# Mutations of a nanobody against a Bradyrhizobium DUF6894 protein

The target is a DUF6894 domain-containing protein from Bradyrhizobium.

Target sequence: MPRYYFHYRDGSSIFEDVVGEVFADASLAIQHATKIARELVRGGEPTNAAIVVVEGGQHLFEVPLGEQGD

Starting nanobody, numbered sequentially along the chain: QVQLQESGGGLVQAGGSLRLSCTYSGQTRSVSGVGWFRQAPGKERETVATIERYRGRTQYADAVKGRFTISRDNAKDTVYLEMNSLKPEDTAVYYCASRSIFRSSGEFDNWGQGTQVTVSS

Computed backbone of the complex, before any changes:
Amino acid sequence: MPRYYFHYRDGSSIFEDVVGEVFADASLAIQHATKIARELVRGGEPTNAAIVVVEGGQHLFEVPLGEQGD
Amino acid sequence: QVQLQESGGGLVQAGGSLRLSCTYSGQTRSVSGVGWFRQAPGKERETVATIERYRGRTQYADAVKGRFTISRDNAKDTVYLEMNSLKPEDTAVYYCASRSIFRSSGEFDNWGQGTQVTVSS
């Protein structure tokens, strides 16, 4: 199963997830990133930040914290 | 990596008070929350209290509500647990742990080594 990384982007700064987590597919990884983003908003992180989902060095998806009502 | 160090444990009489401190260092920007946990001999480790780094929302185990207070000082990268009205059943090794911005709630991924709290009757 692929390993996905959930980097945190805050404006021009990126904080890299060096551990990652394994998911069966990108859809499950994106669901997990959405859960992280929702919890970060609830915890007071800025809404202009985002979780960036990466697999195999590729940017697959970005979950903005400001879109947590999806 | 984030390193956590607990302090403030010790021996105290029932009804007494202690204040535990947890200082985290290293990649501290990645800390989104901190929790206190405890483990008594022969028991599973349990959540005592958690605090969000920025909004400061707290959660407490029912067994400690009204007696324990978790707080944070973000300028010092430190989280405290004030324990009042201590009971012998509060005797345990107390651990602090942090949740990173890369993980969901309930996934505390960095742990301290623990500090012993012993409450004598």

All structures and binding effects described here come from computation rather than measurement.

## 1. R103→G/S104→T

The CDR3 mutant R103→G/S104→T is predicted to bind worse than the starting design. Binder R103 originally forms salt bridges with target D17 and E21, while S104 rests against target K35. The mutant cannot be placed reliably on the target. Glycine removes the positive charge facing this acidic loop, a plausible cost, although the threonine may also contribute.

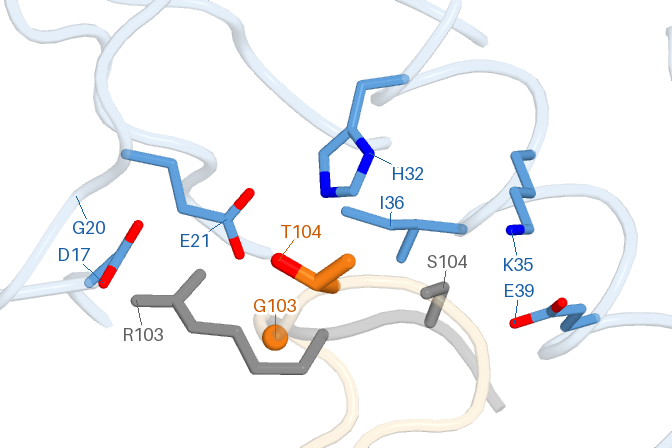
R103→G/S104→T is laid onto the earlier pose near target D17, E21 and K35, with old side chains gray, new ones orange and target residues blue. Here and below, any dashes link polar atoms that lie close in one sampled model; only those that persist from model to model count as bonds in the text.

## 2. R29→G/Y54→W

With R29→G/Y54→W, predicted binding is worse than for the starting design. In CDR1, R29 lies against target Y8 and F15, hydrogen-bonds to Y8 and pairs with the acidic D10 and E45. In CDR2, Y54 touches target G44 and E45. Glycine leaves the aromatic surface uncovered and tryptophan needs more room, but without a dependable model of the complex their effects cannot be separated.

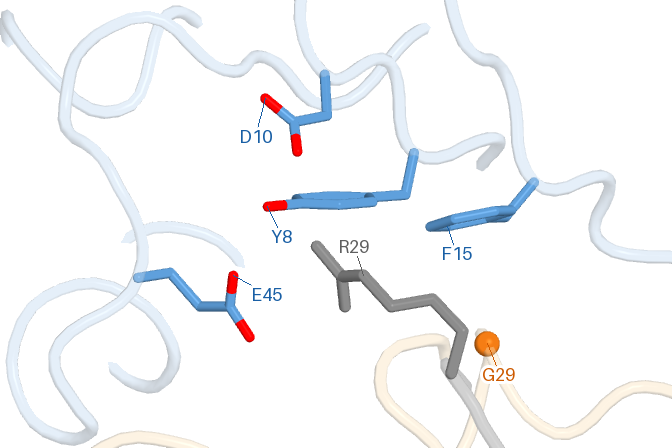
R29→G is shown with target Y8, D10, F15 and E45.

## 3. F102→I/R103→K

F102→I/R103→K, in CDR3, is also predicted to bind worse than the starting design. Binder F102 ordinarily contacts target Y8, F15, E16 and D17, and the mutant's placement is uncertain. Isoleucine keeps the hydrophobicity but lacks a flat ring, while lysine keeps the charge but lacks arginine's broad hydrogen-bonding group. Shape may therefore matter at either position or both.

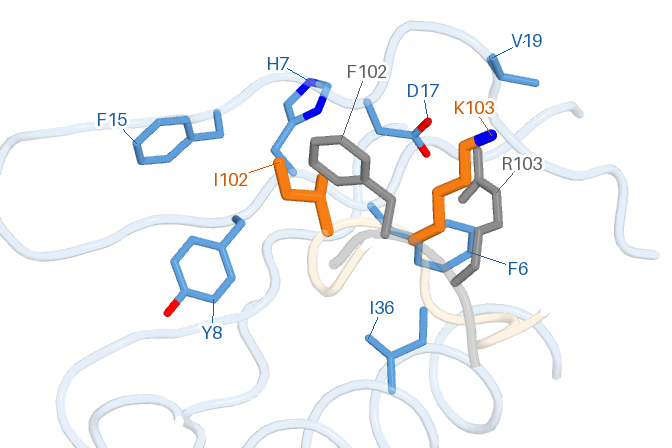
F102→I/R103→K is laid onto the earlier pose beside target F6, Y8, F15 and D17.

## 4. R103→N

On its own, R103→N is predicted to bind far worse than the starting design. No reliable binding arrangement emerges. Asparagine is short and neutral and cannot reproduce the salt bridges to target D17 and E21, which suggests that the arginine is an anchor for CDR3.

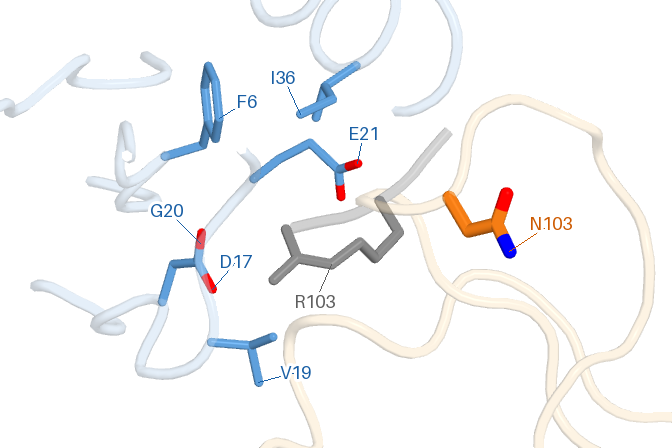
R103→N is shown near target D17, V19, G20 and E21.

## 5. Y54→K/R103→Y

The prediction for Y54→K/R103→Y is worse binding than the starting design, which remains the running best. Lysine replaces the ring beside target G44 and E45, and tyrosine puts a neutral ring opposite target D17 and E21. The complex is again poorly defined. Losing R103 could account for this, so little can be concluded about K54.

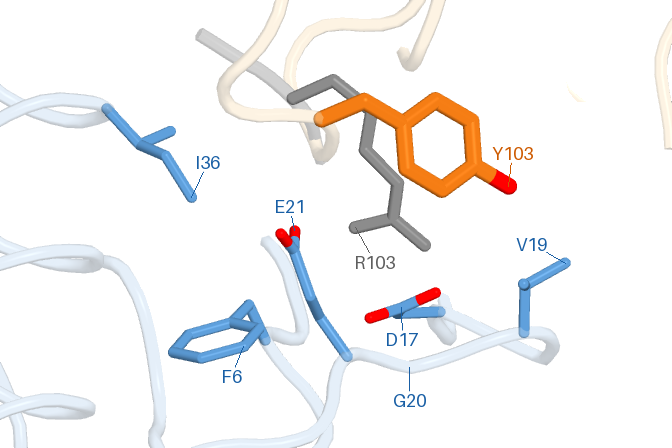
R103→Y is shown near target D17, G20 and E21.

## 6. R29→L

R29→L is predicted to bind far better than the starting design and is carried forward as the running best. Leucine gives up the salt bridges to target D10 and E45 and the hydrogen bond to Y8, but packs against target Y8, F15, L40 and E45. This largely hydrophobic patch appears to prefer a nonpolar partner, probably because burying a charge is costly.

The binder also shifts. Its Y54 leaves target E45 for R42 and G43, while its R55 loses contact with target G43 and approaches the like charge of R42.

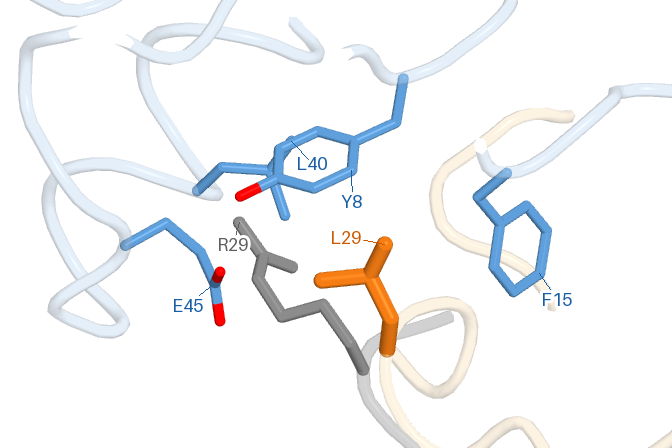
R29→L is shown with target Y8, F15, L40 and E45, with the old binder laid onto the new pose.

## 7. L29→F/R103→A

Relative to the new running best, L29→F/R103→A is predicted to bind far worse. The mutant has no trustworthy placement. Phenylalanine keeps position 29 hydrophobic, whereas alanine removes the salt bridges to target D17 and E21 and the reach toward G20. Given mutant 4, the lost arginine is the likelier cause, though neither mutation is isolated.

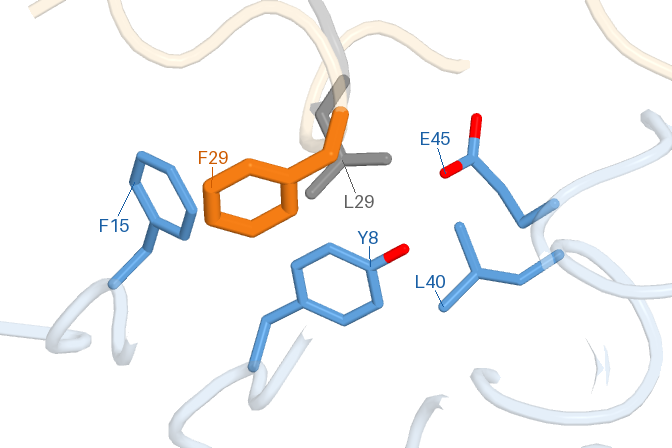
L29→F is shown with target Y8, F15, L40 and E45.

## 8. Q27→R/Y54→H

Q27→R/Y54→H is predicted to bind better than the running best, and both mutations are retained. In CDR1, arginine keeps the glutamine's contact with target F15 and adds a hydrogen bond to the backbone of target E16. Histidine maintains the tyrosine's packing on target R42 and G43 and also meets E39, so a smaller polar ring may suit this charged helix. Binder S30 and F102 gain contacts with target F15 and F6, respectively. Either mutation could be responsible for the improvement.

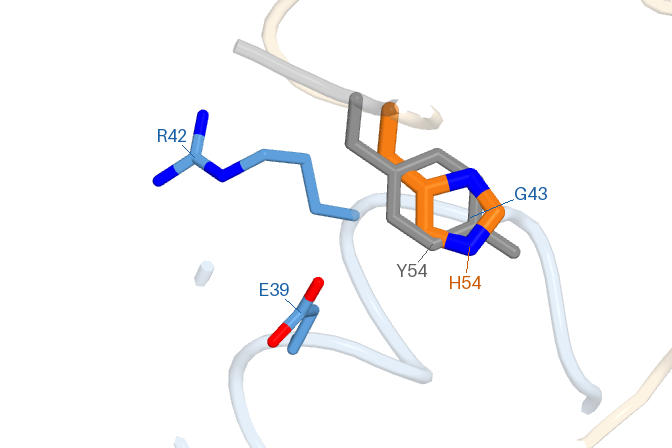
Y54→H is shown beside target E39, R42 and G43.

## 9. R27→Q/S104→R

Combining R27→Q/S104→R gives a mutant predicted to bind worse than the running best. Glutamine still touches target F15 but loses the bond to the E16 backbone, and binder S30 leaves F15. In the running best, S104 hydrogen-bonds to target E21 through both backbone and side chain. Arginine keeps the backbone bond, lies along target E21 and F23, and bonds to the V22 backbone. These additions may not offset the CDR1 losses, or the larger side chain may carry its own cost.

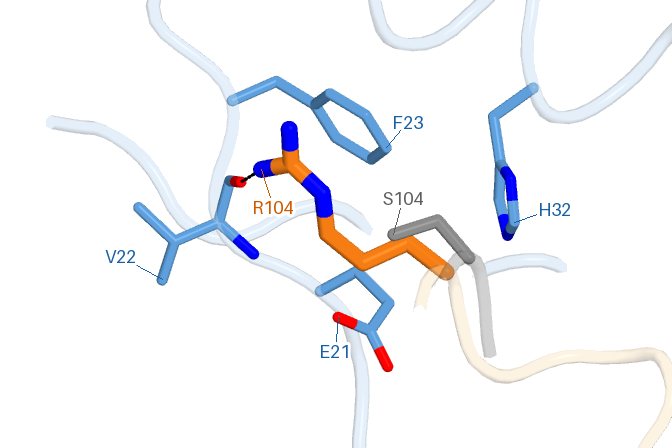
S104→R is shown with target E21, V22, F23 and H32.

## 10. R27→G/S30→D

Predicted binding is far worse for the CDR1 mutant R27→G/S30→D than for the running best. Glycine only grazes target F15 and loses the bond to the E16 backbone, while binder H54 parts from target R42. Aspartate touches F15 as serine does, but brings a negative charge near an already acidic loop. Both reduced packing and repulsion could contribute.

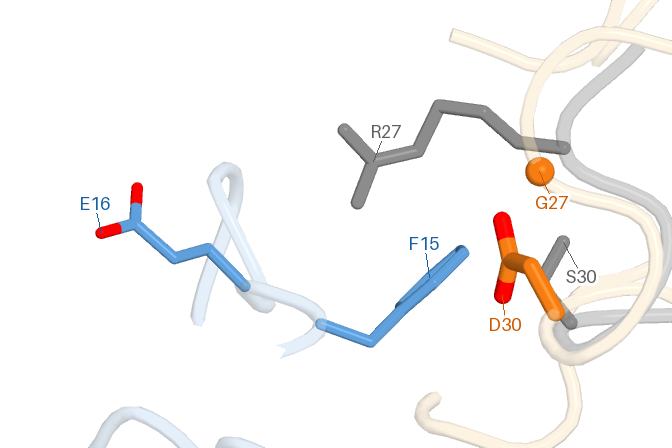
R27→G/S30→D is shown with target F15 and E16.

## 11. F102→Y/S104→R

The F102→Y/S104→R mutant is predicted to bind far worse than the running best. Binder F102 sits against target F6, F15 and I36, with a backbone hydrogen bond to H32. Tyrosine keeps all of these except F15. R104 reaches target F23 and the V22 backbone but loses the hydrogen bonding to E21. Binder L29 and S30 also leave target F15, and H54 leaves target E39. The added hydroxyl may fit poorly among nonpolar residues, although R104 could share the blame.

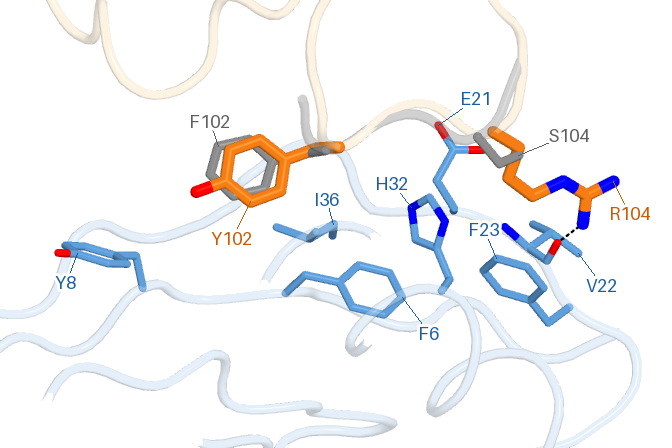
F102→Y/S104→R is shown among target F6, E21, V22, F23, H32 and I36.

## 12. S104→A

S104→A leaves predicted binding about the same, and the running best keeps its serine. Alanine loses the side-chain hydrogen bond to target E21 but preserves the backbone bond and packs against target E21 and F23. Binder R103 gains packing on target V19 and E21. The hydroxyl thus seems dispensable, or is compensated by the new packing.

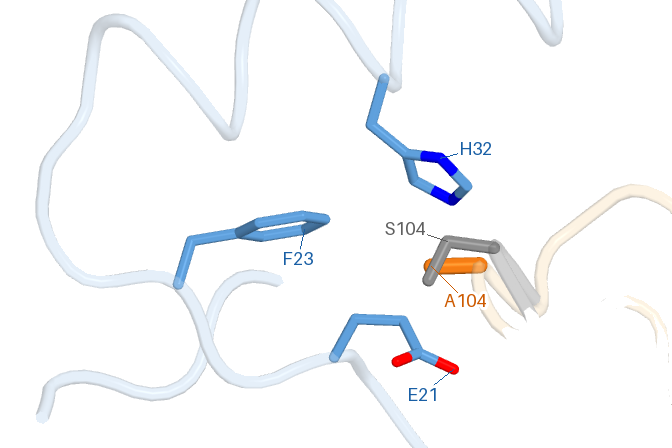
S104→A is shown with target E21, F23 and H32.

## 13. R27→K/L29→R

R27→K/L29→R is predicted to bind far worse than the running best. Lysine makes no persistent contact, giving up target F15 and the E16 backbone. R29 regains salt bridges to target D10 and E45 and still touches F15, but loses leucine's packing on Y8 and L40. The binder shifts, moving its H54 from target E39 and R42 to E45. As in mutant 6, hydrophobic packing at position 29 appears more valuable than ion pairing, though K27 may add to the loss.

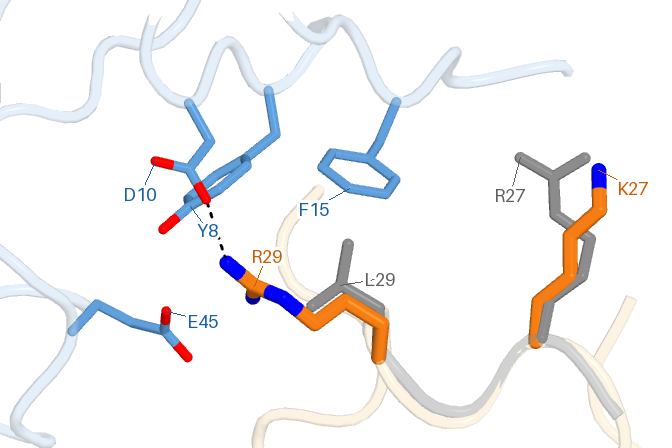
R27→K/L29→R is shown with target Y8, D10, F15 and E45, with the old binder laid onto the new pose.

## 14. I101→K

The single CDR3 mutation I101→K is predicted to bind far worse than the running best. Isoleucine lies along the target helix at I36, E39 and L40. Lysine instead contacts target Y8 and L40 and forms a salt bridge with E45. The binder moves, so that its H54 meets target G44 and E45, its R27 loses target F15 and E16, and its L29 loses target Y8. Satisfying the new charge apparently comes at the expense of CDR1.

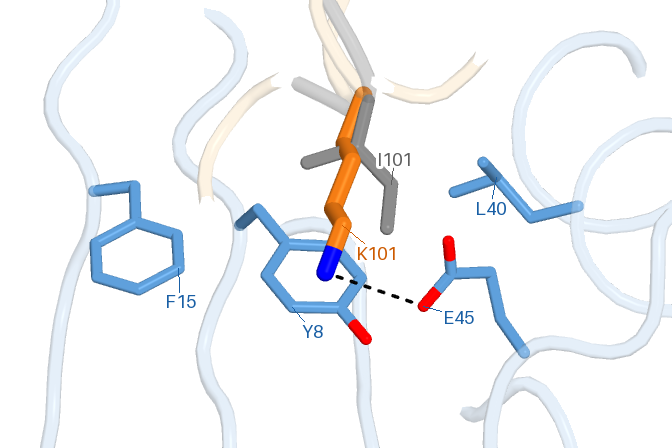
I101→K is shown with target Y8, F15, L40 and E45, with the old binder laid onto the new pose.

## 15. S30→N/I101→L

With S30→N/I101→L, the design is predicted to bind better than the running best, and both mutations are carried forward. Asparagine touches target F15 just as serine does, and leucine keeps isoleucine's contacts with target I36, E39 and L40. The unchanged contacts do not explain the gain. A closer fit at either position is possible.

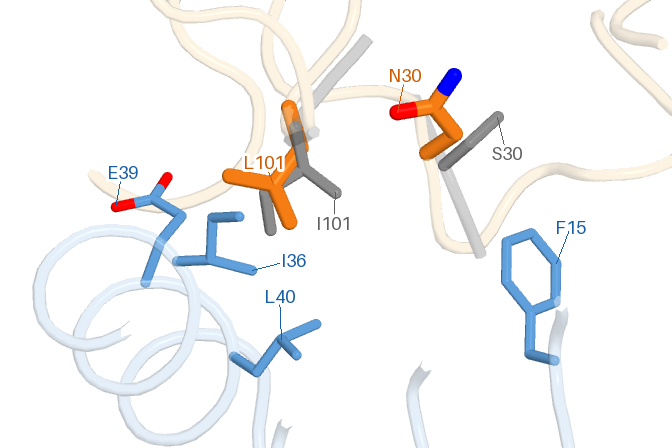
S30→N/I101→L is shown with target F15, I36, E39 and L40.

## 16. R55→E

The CDR2 charge reversal R55→E is predicted to bind worse than the running best. Binder R55 packs against target R42 despite their like charges. Glutamate keeps this packing and forms a salt bridge with R42, but sits close to the negative target E39. It seems to exchange one repulsion for another, perhaps a costlier one on this acidic surface.

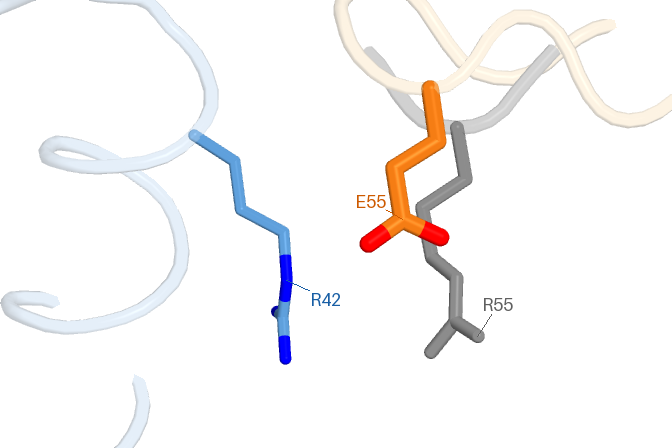
R55→E is shown beside target R42.

## 17. L29→Y

Predicted binding is essentially unchanged by L29→Y, so the running best retains leucine. Tyrosine covers the same target residues, Y8, F15, L40 and E45. Binder F102 trades target F15 for Y8 and I51, while binder N30 and H54 lose target F15 and E39, respectively. The patch evidently accommodates a ring, which supports the inference that R103→A is the main problem in mutant 7.

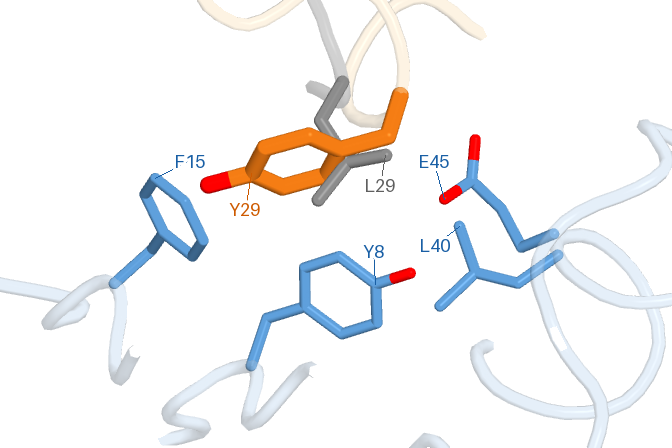
L29→Y is shown with target Y8, F15, L40 and E45.

## 18. F102→R/S104→R

F102→R/S104→R is predicted to bind far worse than the running best. It replaces the ring lying against target F6, F15, D17 and I36 and the serine bonded to target E21, and no credible complex results. A charge is probably ill suited to the mostly nonpolar surroundings of position 102, although R104 may again contribute.

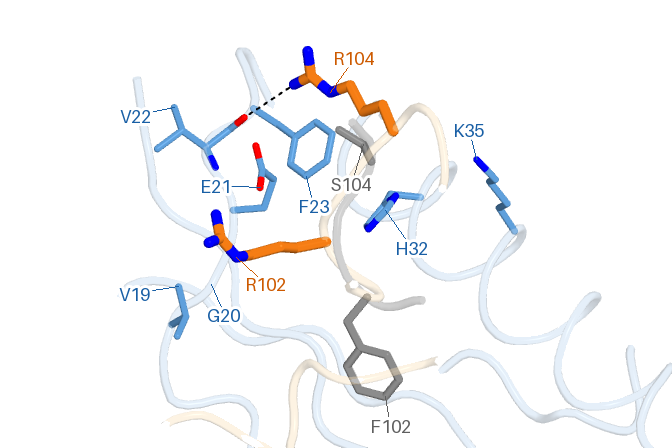
F102→R/S104→R is shown near target E21, F23, H32 and K35.

## The final design

The overall best is mutant 15, which carries Q27→R/R29→L/S30→N/Y54→H/I101→L. It is predicted to bind far better than the starting design, with a confidently modelled interface.

Final sequence: QVQLQESGGGLVQAGGSLRLSCTYSGRTLNVSGVGWFRQAPGKERETVATIERHRGRTQYADAVKGRFTISRDNAKDTVYLEMNSLKPEDTAVYYCASRSLFRSSGEFDNWGQGTQVTVSS

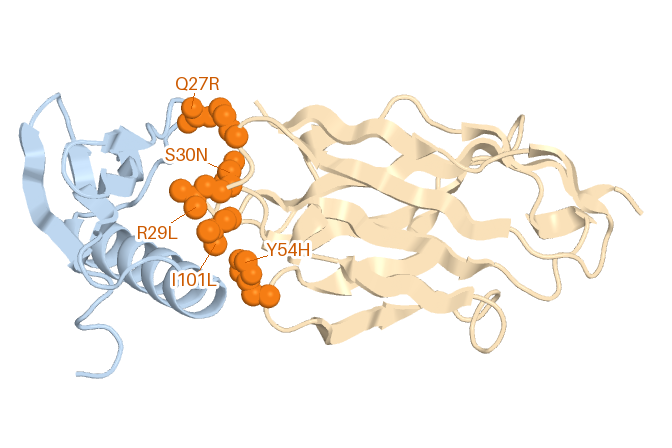
The final complex is shown with the target pale blue, the binder pale orange and the side chains that differ from the start as orange spheres.

## What the predictions favor

The predictions favor uncharged, hydrophobic side chains over the target surface formed by F6, Y8, F15, I36 and L40. In the binder, this means leucine or tyrosine at 29, leucine or isoleucine at 101, and phenylalanine at 102, although 102 is only ever changed alongside another position. Beside this core they favor R103, paired with target D17 and E21, since every mutant lacking it fares worse. A small residue, serine or alanine, suits position 104, where the backbone bonds to target E21.

At the edges, the favored binder has R27 reaching the target E16 backbone, a neutral N30 against target F15, and H54 against target E39, R42 and G43. Each of these is supported only in combination with another mutation.

The predictions argue against R29, K101 and E55 in the binder, and less directly against R104. R29, K101 and E55 each form a salt bridge yet are predicted to bind worse than the alternative, so an ion pair is a poor trade here when it disrupts hydrophobic packing or brings a new repulsion.